Scientist: The target is a bacterial N-acetyltransferase domain-containing protein.

Target sequence: MTKTMIRLASEQDAEKLQQLMHEAFTPLRELGIDWPSINANLDAVKENIDKNTTFVMTIDDEIISTITVRYPWGSVKSISGYPFVWWFATNPEYEGKGYGSQLLTYVEEAFLRDTLKSAAVTLGTSARLHPWLLKIYEKRGYEIYSEHENDDGDLGVIMRKVLIPERFDETILGQPPF

Starting minibinder: MKEEEAKKVMKELQKEEEKEWQQGIDLFEIKDKMEETLKEKFGEMNEEILEIFNKALKELFEKFFEKLKKKQ

The two are predicted to dock like this:
Amino acid sequence: MTKTMIRLASEQDAEKLQQLMHEAFTPLRELGIDWPSINANLDAVKENIDKNTTFVMTIDDEIISTITVRYPWGSVKSISGYPFVWWFATNPEYEGKGYGSQLLTYVEEAFLRDTLKSAAVTLGTSARLHPWLLKIYEKRGYEIYSEHENDDGDLGVIMRKVLIPERFDETILGQPPF
Amino acid sequence: MKEEEAKKVMKELQKEEEKEWQQGIDLFEIKDKMEETLKEKFGEMNEEILEIFNKALKELFEKFFEKLKKKQ
Repeated sequence: MTKTMIRLASEQDAEKLQQLMHEAFTPLRELGIDWPSINANLDAVKENIDKNTTFVMTIDDEIISTITVRYPWGSVKSISGYPFVWWFATNPEYEGKGYGSQLLTYVEEAFLRDTLKSAAVTLGTSARLHPWLLKIYEKRGYEIYSEHENDDGDLGVIMRKVLIPERFDETILGQPPF
Repeated sequence: MKEEEAKKVMKELQKEEEKEWQQGIDLFEIKDKMEETLKEKFGEMNEEILEIFNKALKELFEKFFEKLKKKQ
């Protein structure tokens, strides 16, 4: 039985995280998708860890998956009024085994819903260049609430998932700055 | 300096909000309480103080997570 562990990242993880994301995002890069995470240099990875909350999943101390939560009031311009998931990557050698899904569920439920009492979570994806990611998120309960046409012809979408229905306020989702 | 004073205020606020967090308040309530106190002490929040504020919140939320994880 494979033993996984989830913990917070620290600056010590930055080099390994950079490599993991670079390898994991190769298919997106080949599709022409140009997100900040896809070619992040080491300083960008360190800044992300410093300013946001980054989780890693490990097997035998090897980082196999990662997710970052950005808060709506952070120093980086807010994309939504609820916490925003970005820099979500799973090591290609471990794909198709549910590890990424387990990490995302942990962040949604243990951290955002149960610890922070966040009524919702949001994320962005490509609706035109990478539509199967959109379908994956829709199956998990995410719904599109904003769309933005990019200069390269891709349709960027922002999606939300309600975590605590009785606390959810649709008006605080807001409009993305782009 | 204002930056050093802001960091000290943020550490004190982190301790206060940690004590009250178990009452079931959410991340927006915590953020609003800390922001209000900073505005009272410094008036407007320039980029440096805003950065200190945002980092203090993130550290606090991570601390809440680590405390719950240890209880389990």

Colleague: All the structures and changes in binding here are predictions, not measurements.

Scientist: The first step pairs L57H with L68V in the binder's third helix. What happens?

Colleague: The predicted effect is strongly negative. In the starting binder, Leu57 rests against target Trp73 and Leu68 against target Thr115. The variant cannot be placed reliably on the target, and this step cannot divide the blame between the mutations.

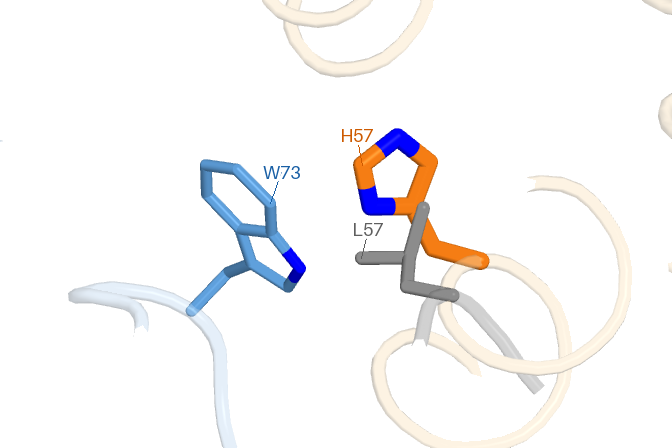
L57H beside target Trp73, with the old side chain gray, the new one orange and target residues blue. The close-ups each come from a single predicted structure, whose polar contacts are dashed; some don't hold up in repeat predictions, and the text doesn't count them.

Scientist: What about K31F, in the second helix?

Colleague: That is expected to be a weaker binder than the parent sequence, meaning the best design so far. Lys31 touches target Trp73, and phenylalanine keeps that contact while also reaching target Phe178, so the contacts don't explain the loss.

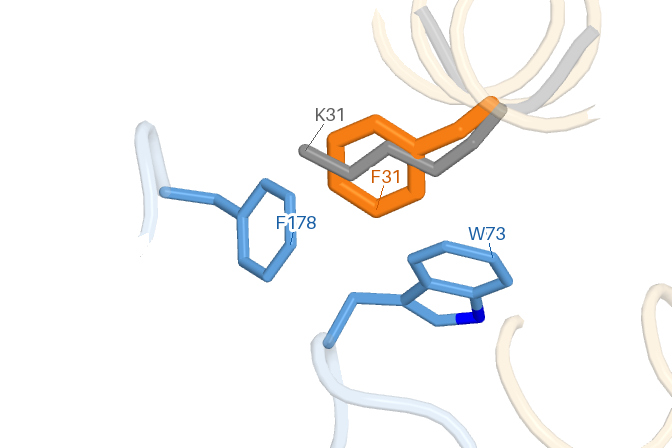
K31F with target Trp73 and Phe178.

Scientist: How does L57I fare?

Colleague: Its predicted effect is negative. Isoleucine still meets target Trp73, but among other shifts, binder Leu27 loses contact with target Trp73 and Pro83. Branching closer to the backbone may disturb how the helices fit around the tryptophan.

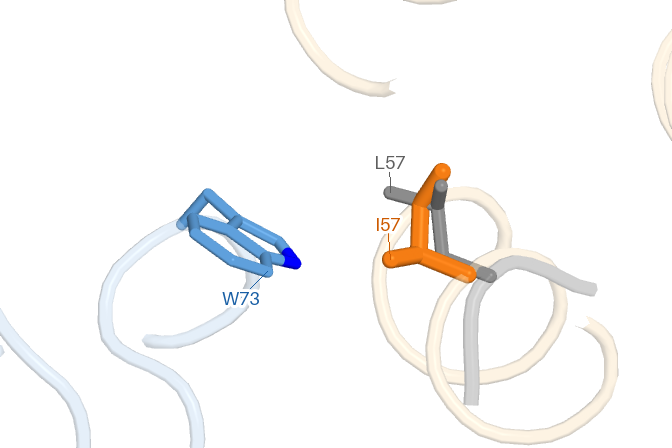
L57I next to target Trp73.

Scientist: And an aromatic ring there, L57Y?

Colleague: A much weaker binder is expected. Tyrosine also lies against target Trp73, but binder Leu27 loses target Ser118, and binder Lys69 loses its hydrogen bond to the backbone of target Ile6. The larger ring may displace the binder.

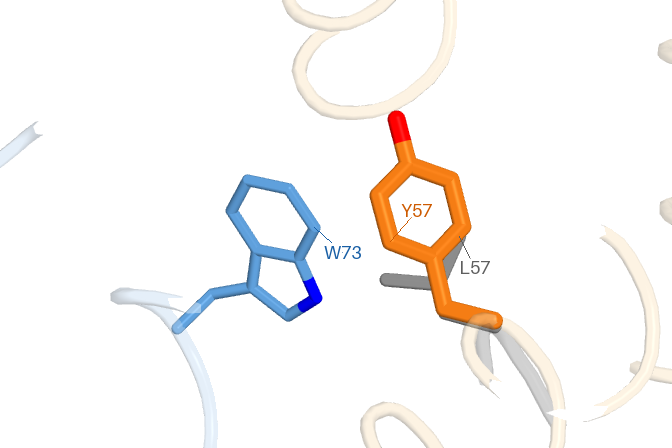
L57Y next to target Trp73.

Scientist: Further along the third helix, what does E66I do?

Colleague: The predicted effect is neutral. Glutamate and isoleucine both contact target Leu8, so trading the charge for a hydrophobic group brings no new partner.

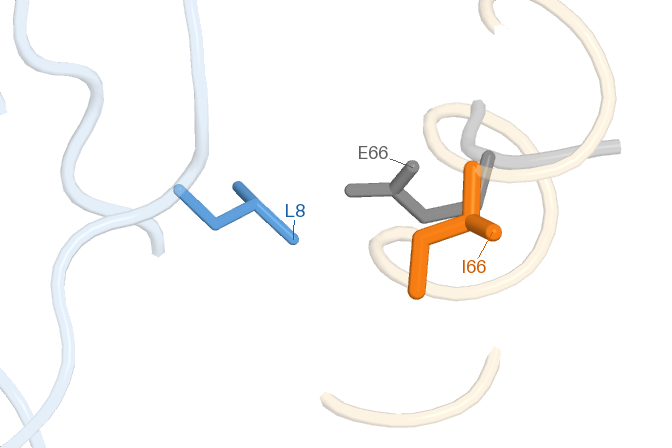
E66I beside target Leu8.

Scientist: And E66F?

Colleague: Again, predicted binding is about the same. The ring simply takes over the contact with target Leu8, suggesting a tolerant position. The starting design remains the parent sequence.

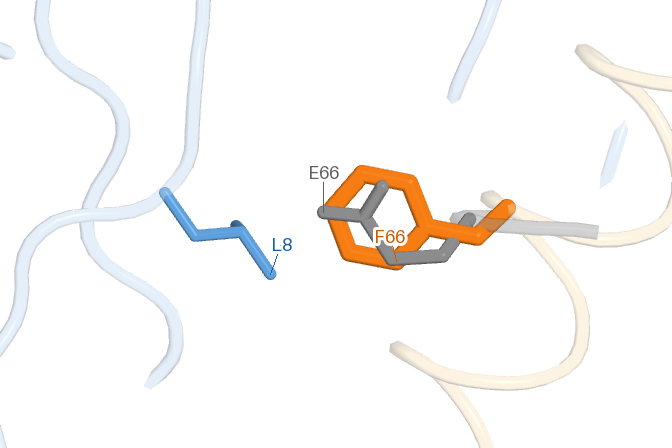
E66F beside target Leu8.

Scientist: What comes of reversing a charge with K31E?

Colleague: Essentially no change is predicted. Glutamate lies against target Trp73 as lysine does, which suggests that this contact depends little on charge.

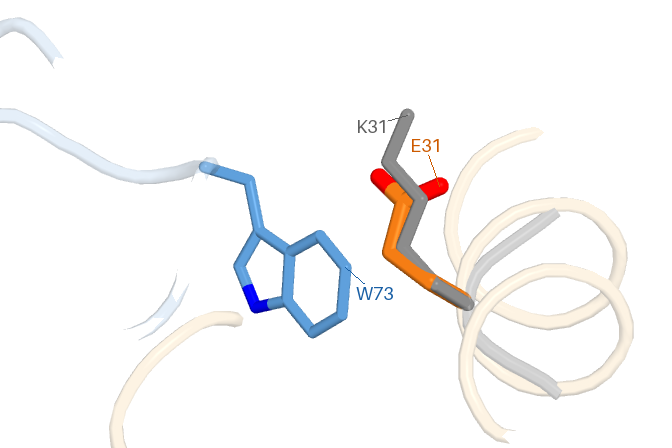
K31E with target Trp73.

Scientist: The next step combines F28H and D32A in the second helix. What is the result?

Colleague: The predicted effect is positive, and both mutations enter the parent sequence. Binder Phe28 touches target Trp73, Tyr82 and Ile172. Histidine gives up the tryptophan, keeps the others and adds a hydrogen bond to the backbone of target Gly81, which phenylalanine's ring cannot offer. Neither Asp32 nor Ala32 in the binder has a lasting target contact. The new bond is a plausible reason, but neither mutation is tested alone.

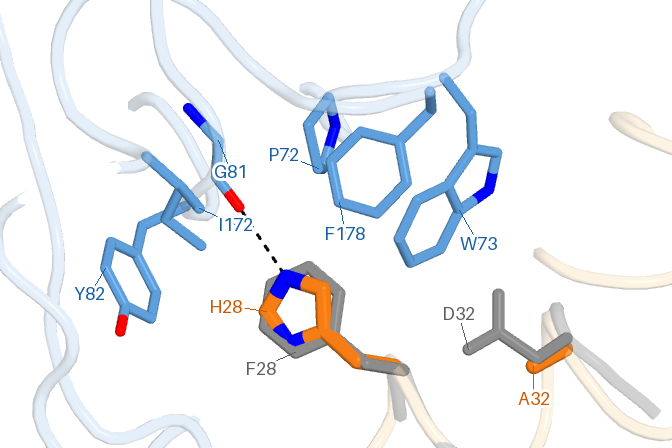
F28H and D32A with target Trp73, Gly81, Tyr82, Ile172 and Phe178.

Scientist: How about F65K, in the third helix?

Colleague: It is expected to be a far weaker binder. Phe65 sits among target Leu8, Phe55, Tyr106 and Phe111, whereas the lysine variant has no dependable modelled placement. That hydrophobic patch probably accommodates a charge poorly.

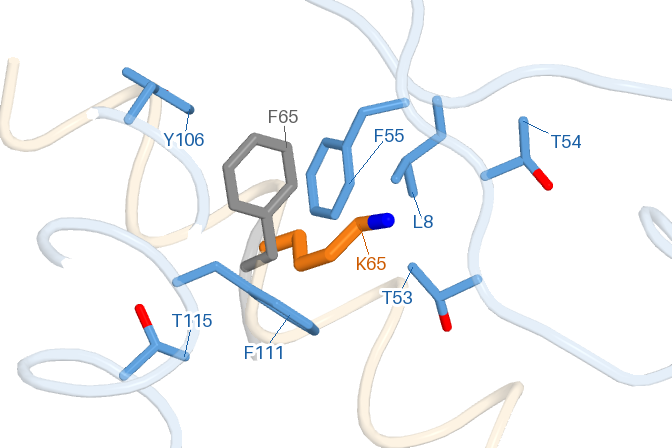
F65K laid onto the earlier design's pose, with target residues including Leu8, Phe55, Tyr106 and Phe111.

Scientist: What does K31Y give?

Colleague: A stronger binder is expected, and the mutation is carried forward. Tyrosine keeps lysine's contact with target Trp73 and adds target Phe178. Elsewhere, binder Phe61 gains target Phe111, while binder Asn54 lets go of target Trp73. K31F reaches the same aromatic pair with a negative predicted effect, so the difference may lie in the hydroxyl or in the binder's new neighbours, His28 and Ala32.

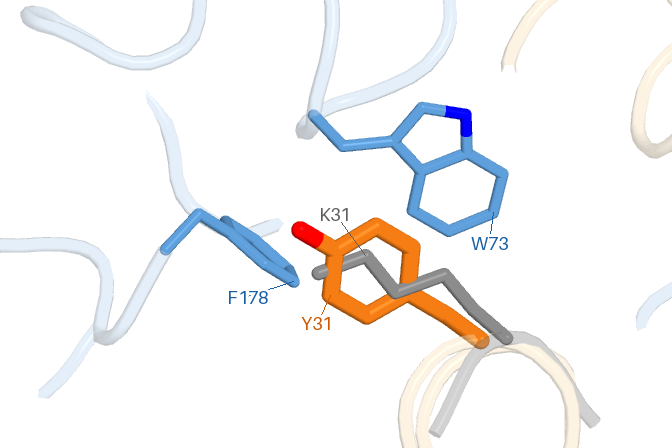
K31Y with target Trp73 and Phe178.

Scientist: What does L57H do by itself on this parent sequence?

Colleague: The predicted effect is large and negative. Histidine retains leucine's contact with target Trp73, but binder His28 loses target Phe178 and binder Phe61 loses target Phe111. New hydrogen bonds from binder Lys58 to the target backbone apparently don't compensate. A flat, polar ring may fit this spot poorly.

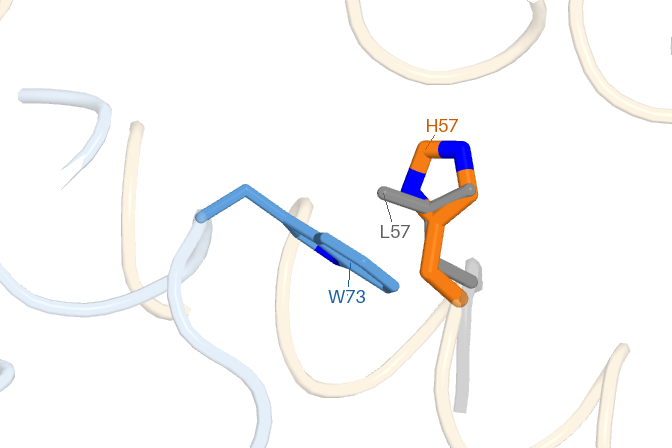
L57H beside target Trp73.

Scientist: And F64Y, in the third helix?

Colleague: This variant is expected to be a weaker binder. Phe64 only grazes target Thr115, while tyrosine makes fuller contact with it. Binder Phe61 loses target Phe111, but the contacts give no clear cause.

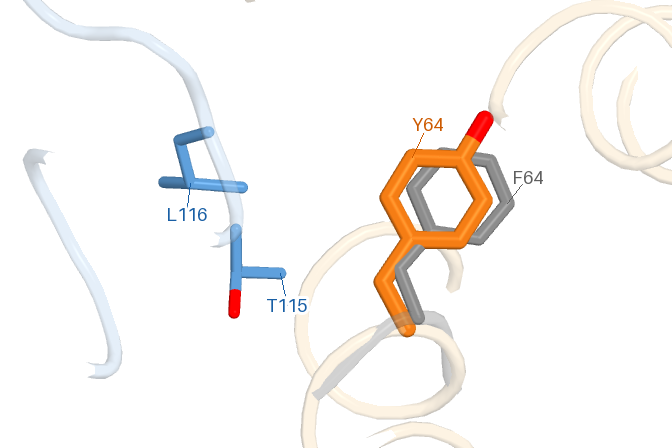
F64Y with target Thr115 and Leu116.

Scientist: What about K41R, in the second helix?

Colleague: Its predicted effect is neutral, so the parent sequence stays. Neither side chain consistently reaches the target. Binder Phe61 loses target Phe111 here too, so that loss alone is unlikely to explain the other outcomes.

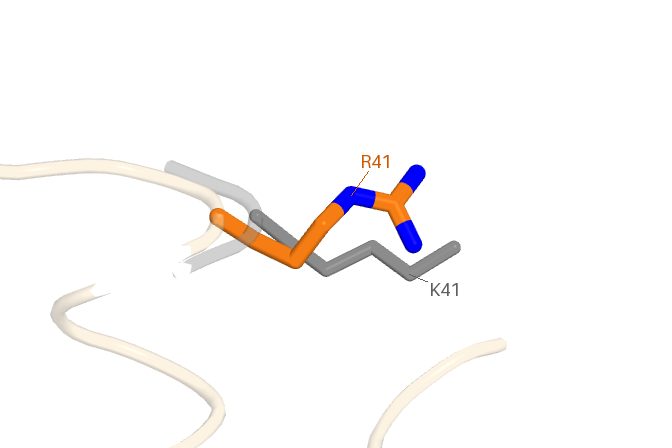
K41R, with no target residue near enough to be drawn.

Scientist: Suppose L27F in the second helix comes with F61G in the third?

Colleague: The pair has a strongly negative predicted effect. Binder Leu27 nestles among target Pro72, Trp73, Pro83, Leu116 and Ser118. Phenylalanine preserves the backbone hydrogen bond to target Leu116, but touches only that residue and target Tyr71. Binder Phe61 covers target Tyr71, Trp73, Phe111 and Leu116, a surface glycine hardly reaches. Lost hydrophobic packing is a likely cause, and glycine may also loosen the helix, though the mutations' shares can't be separated.

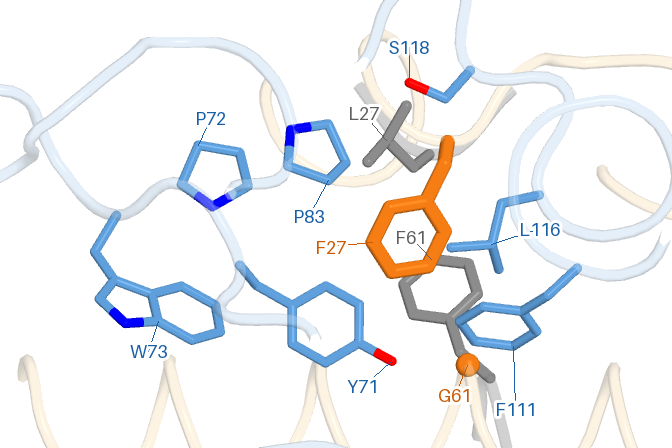
L27F and F61G with target Tyr71, Pro72, Trp73, Pro83, Phe111, Leu116 and Ser118.

Scientist: How does Y31L turn out?

Colleague: It is expected to be a much weaker binder. Leucine keeps tyrosine's contact with target Trp73 but misses target Phe178, which binder His28 also loses. In this parent sequence, tyrosine's reach seems to matter for engaging both target rings.

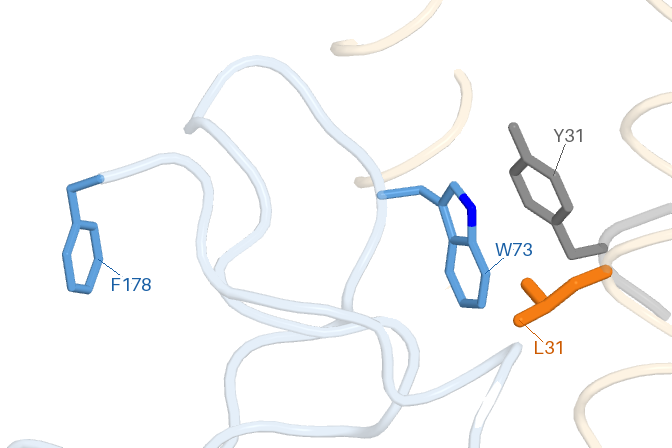
Y31L with target Trp73 and Phe178.

Scientist: What about D26H, in the loop before the second helix?

Colleague: The predicted effect is strongly negative. Binder Asp26 touches target Lys117 and forms a salt bridge with target Arg167. Histidine contacts both and hydrogen-bonds to the arginine, but it is mostly uncharged, so it probably cannot replace the attraction between opposite charges.

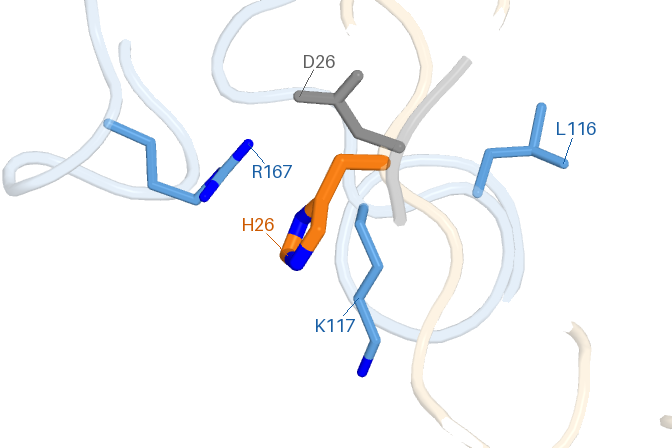
D26H with target Leu116, Lys117 and Arg167.

Scientist: And K55Q together with L57H, in the third helix?

Colleague: A far weaker binder is expected. The salt bridge from binder Lys55 to target Asp50 gives way to a hydrogen bond with that residue's backbone. Binder His57 still meets target Trp73, but binder Leu27 no longer does. Since L57H alone has a large negative predicted effect, this step says little about K55Q.

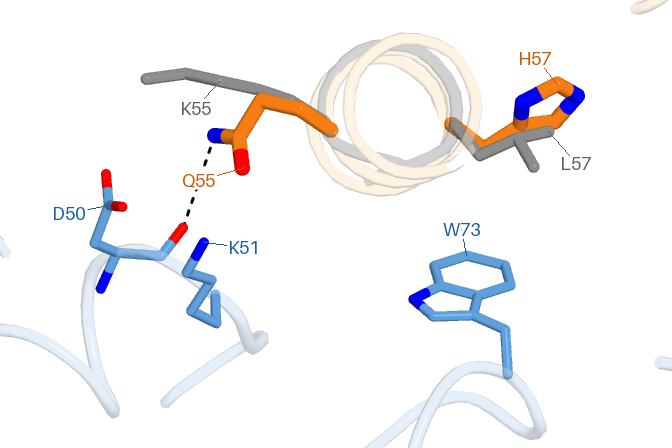
K55Q and L57H with target Asp50, Lys51 and Trp73.

Scientist: Which design is best overall?

Colleague: The one carrying F28H, K31Y and D32A, which is expected to be a much stronger binder than the starting design.

Its sequence: MKEEEAKKVMKELQKEEEKEWQQGIDLHEIYAKMEETLKEKFGEMNEEILEIFNKALKELFEKFFEKLKKKQ

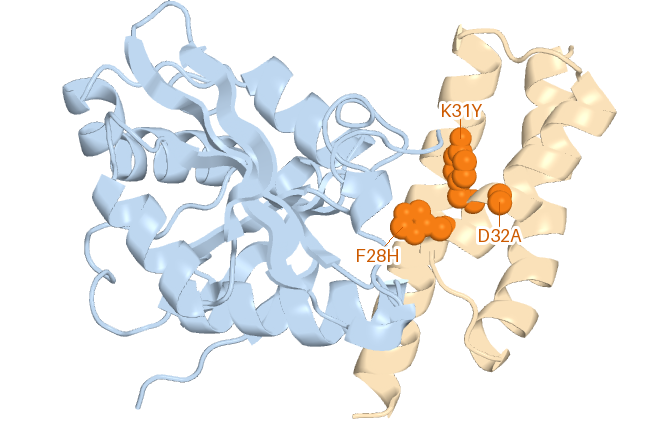
The final complex, with the target pale blue, the binder pale orange and the side chains changed by F28H, K31Y and D32A as orange spheres.

Scientist: So what does this target want from a binder?

Colleague: The predictions favor well-fitted hydrophobic side chains around target Trp73, supplied by binder Leu27, Leu57 and Phe61, and a ring like binder Phe65 in the patch around target Phe55 and Phe111. They favor binder Tyr31 spanning target Trp73 and Phe178, in the company of binder Ala32 and of His28, which hydrogen-bonds to the target backbone. They also favor a negative charge at binder position 26, facing target Arg167.

Binder positions 41 and 66 tolerate the substitutions tried without predicted gain. The predictions argue against a charge at binder position 65, histidine at 26, leucine at 31, tyrosine at 64, and L27F combined with F61G. At binder position 57, isoleucine, tyrosine and histidine can all touch the same target tryptophan, yet the predictions favor leucine, so the shape of a contact appears to matter as well as its presence.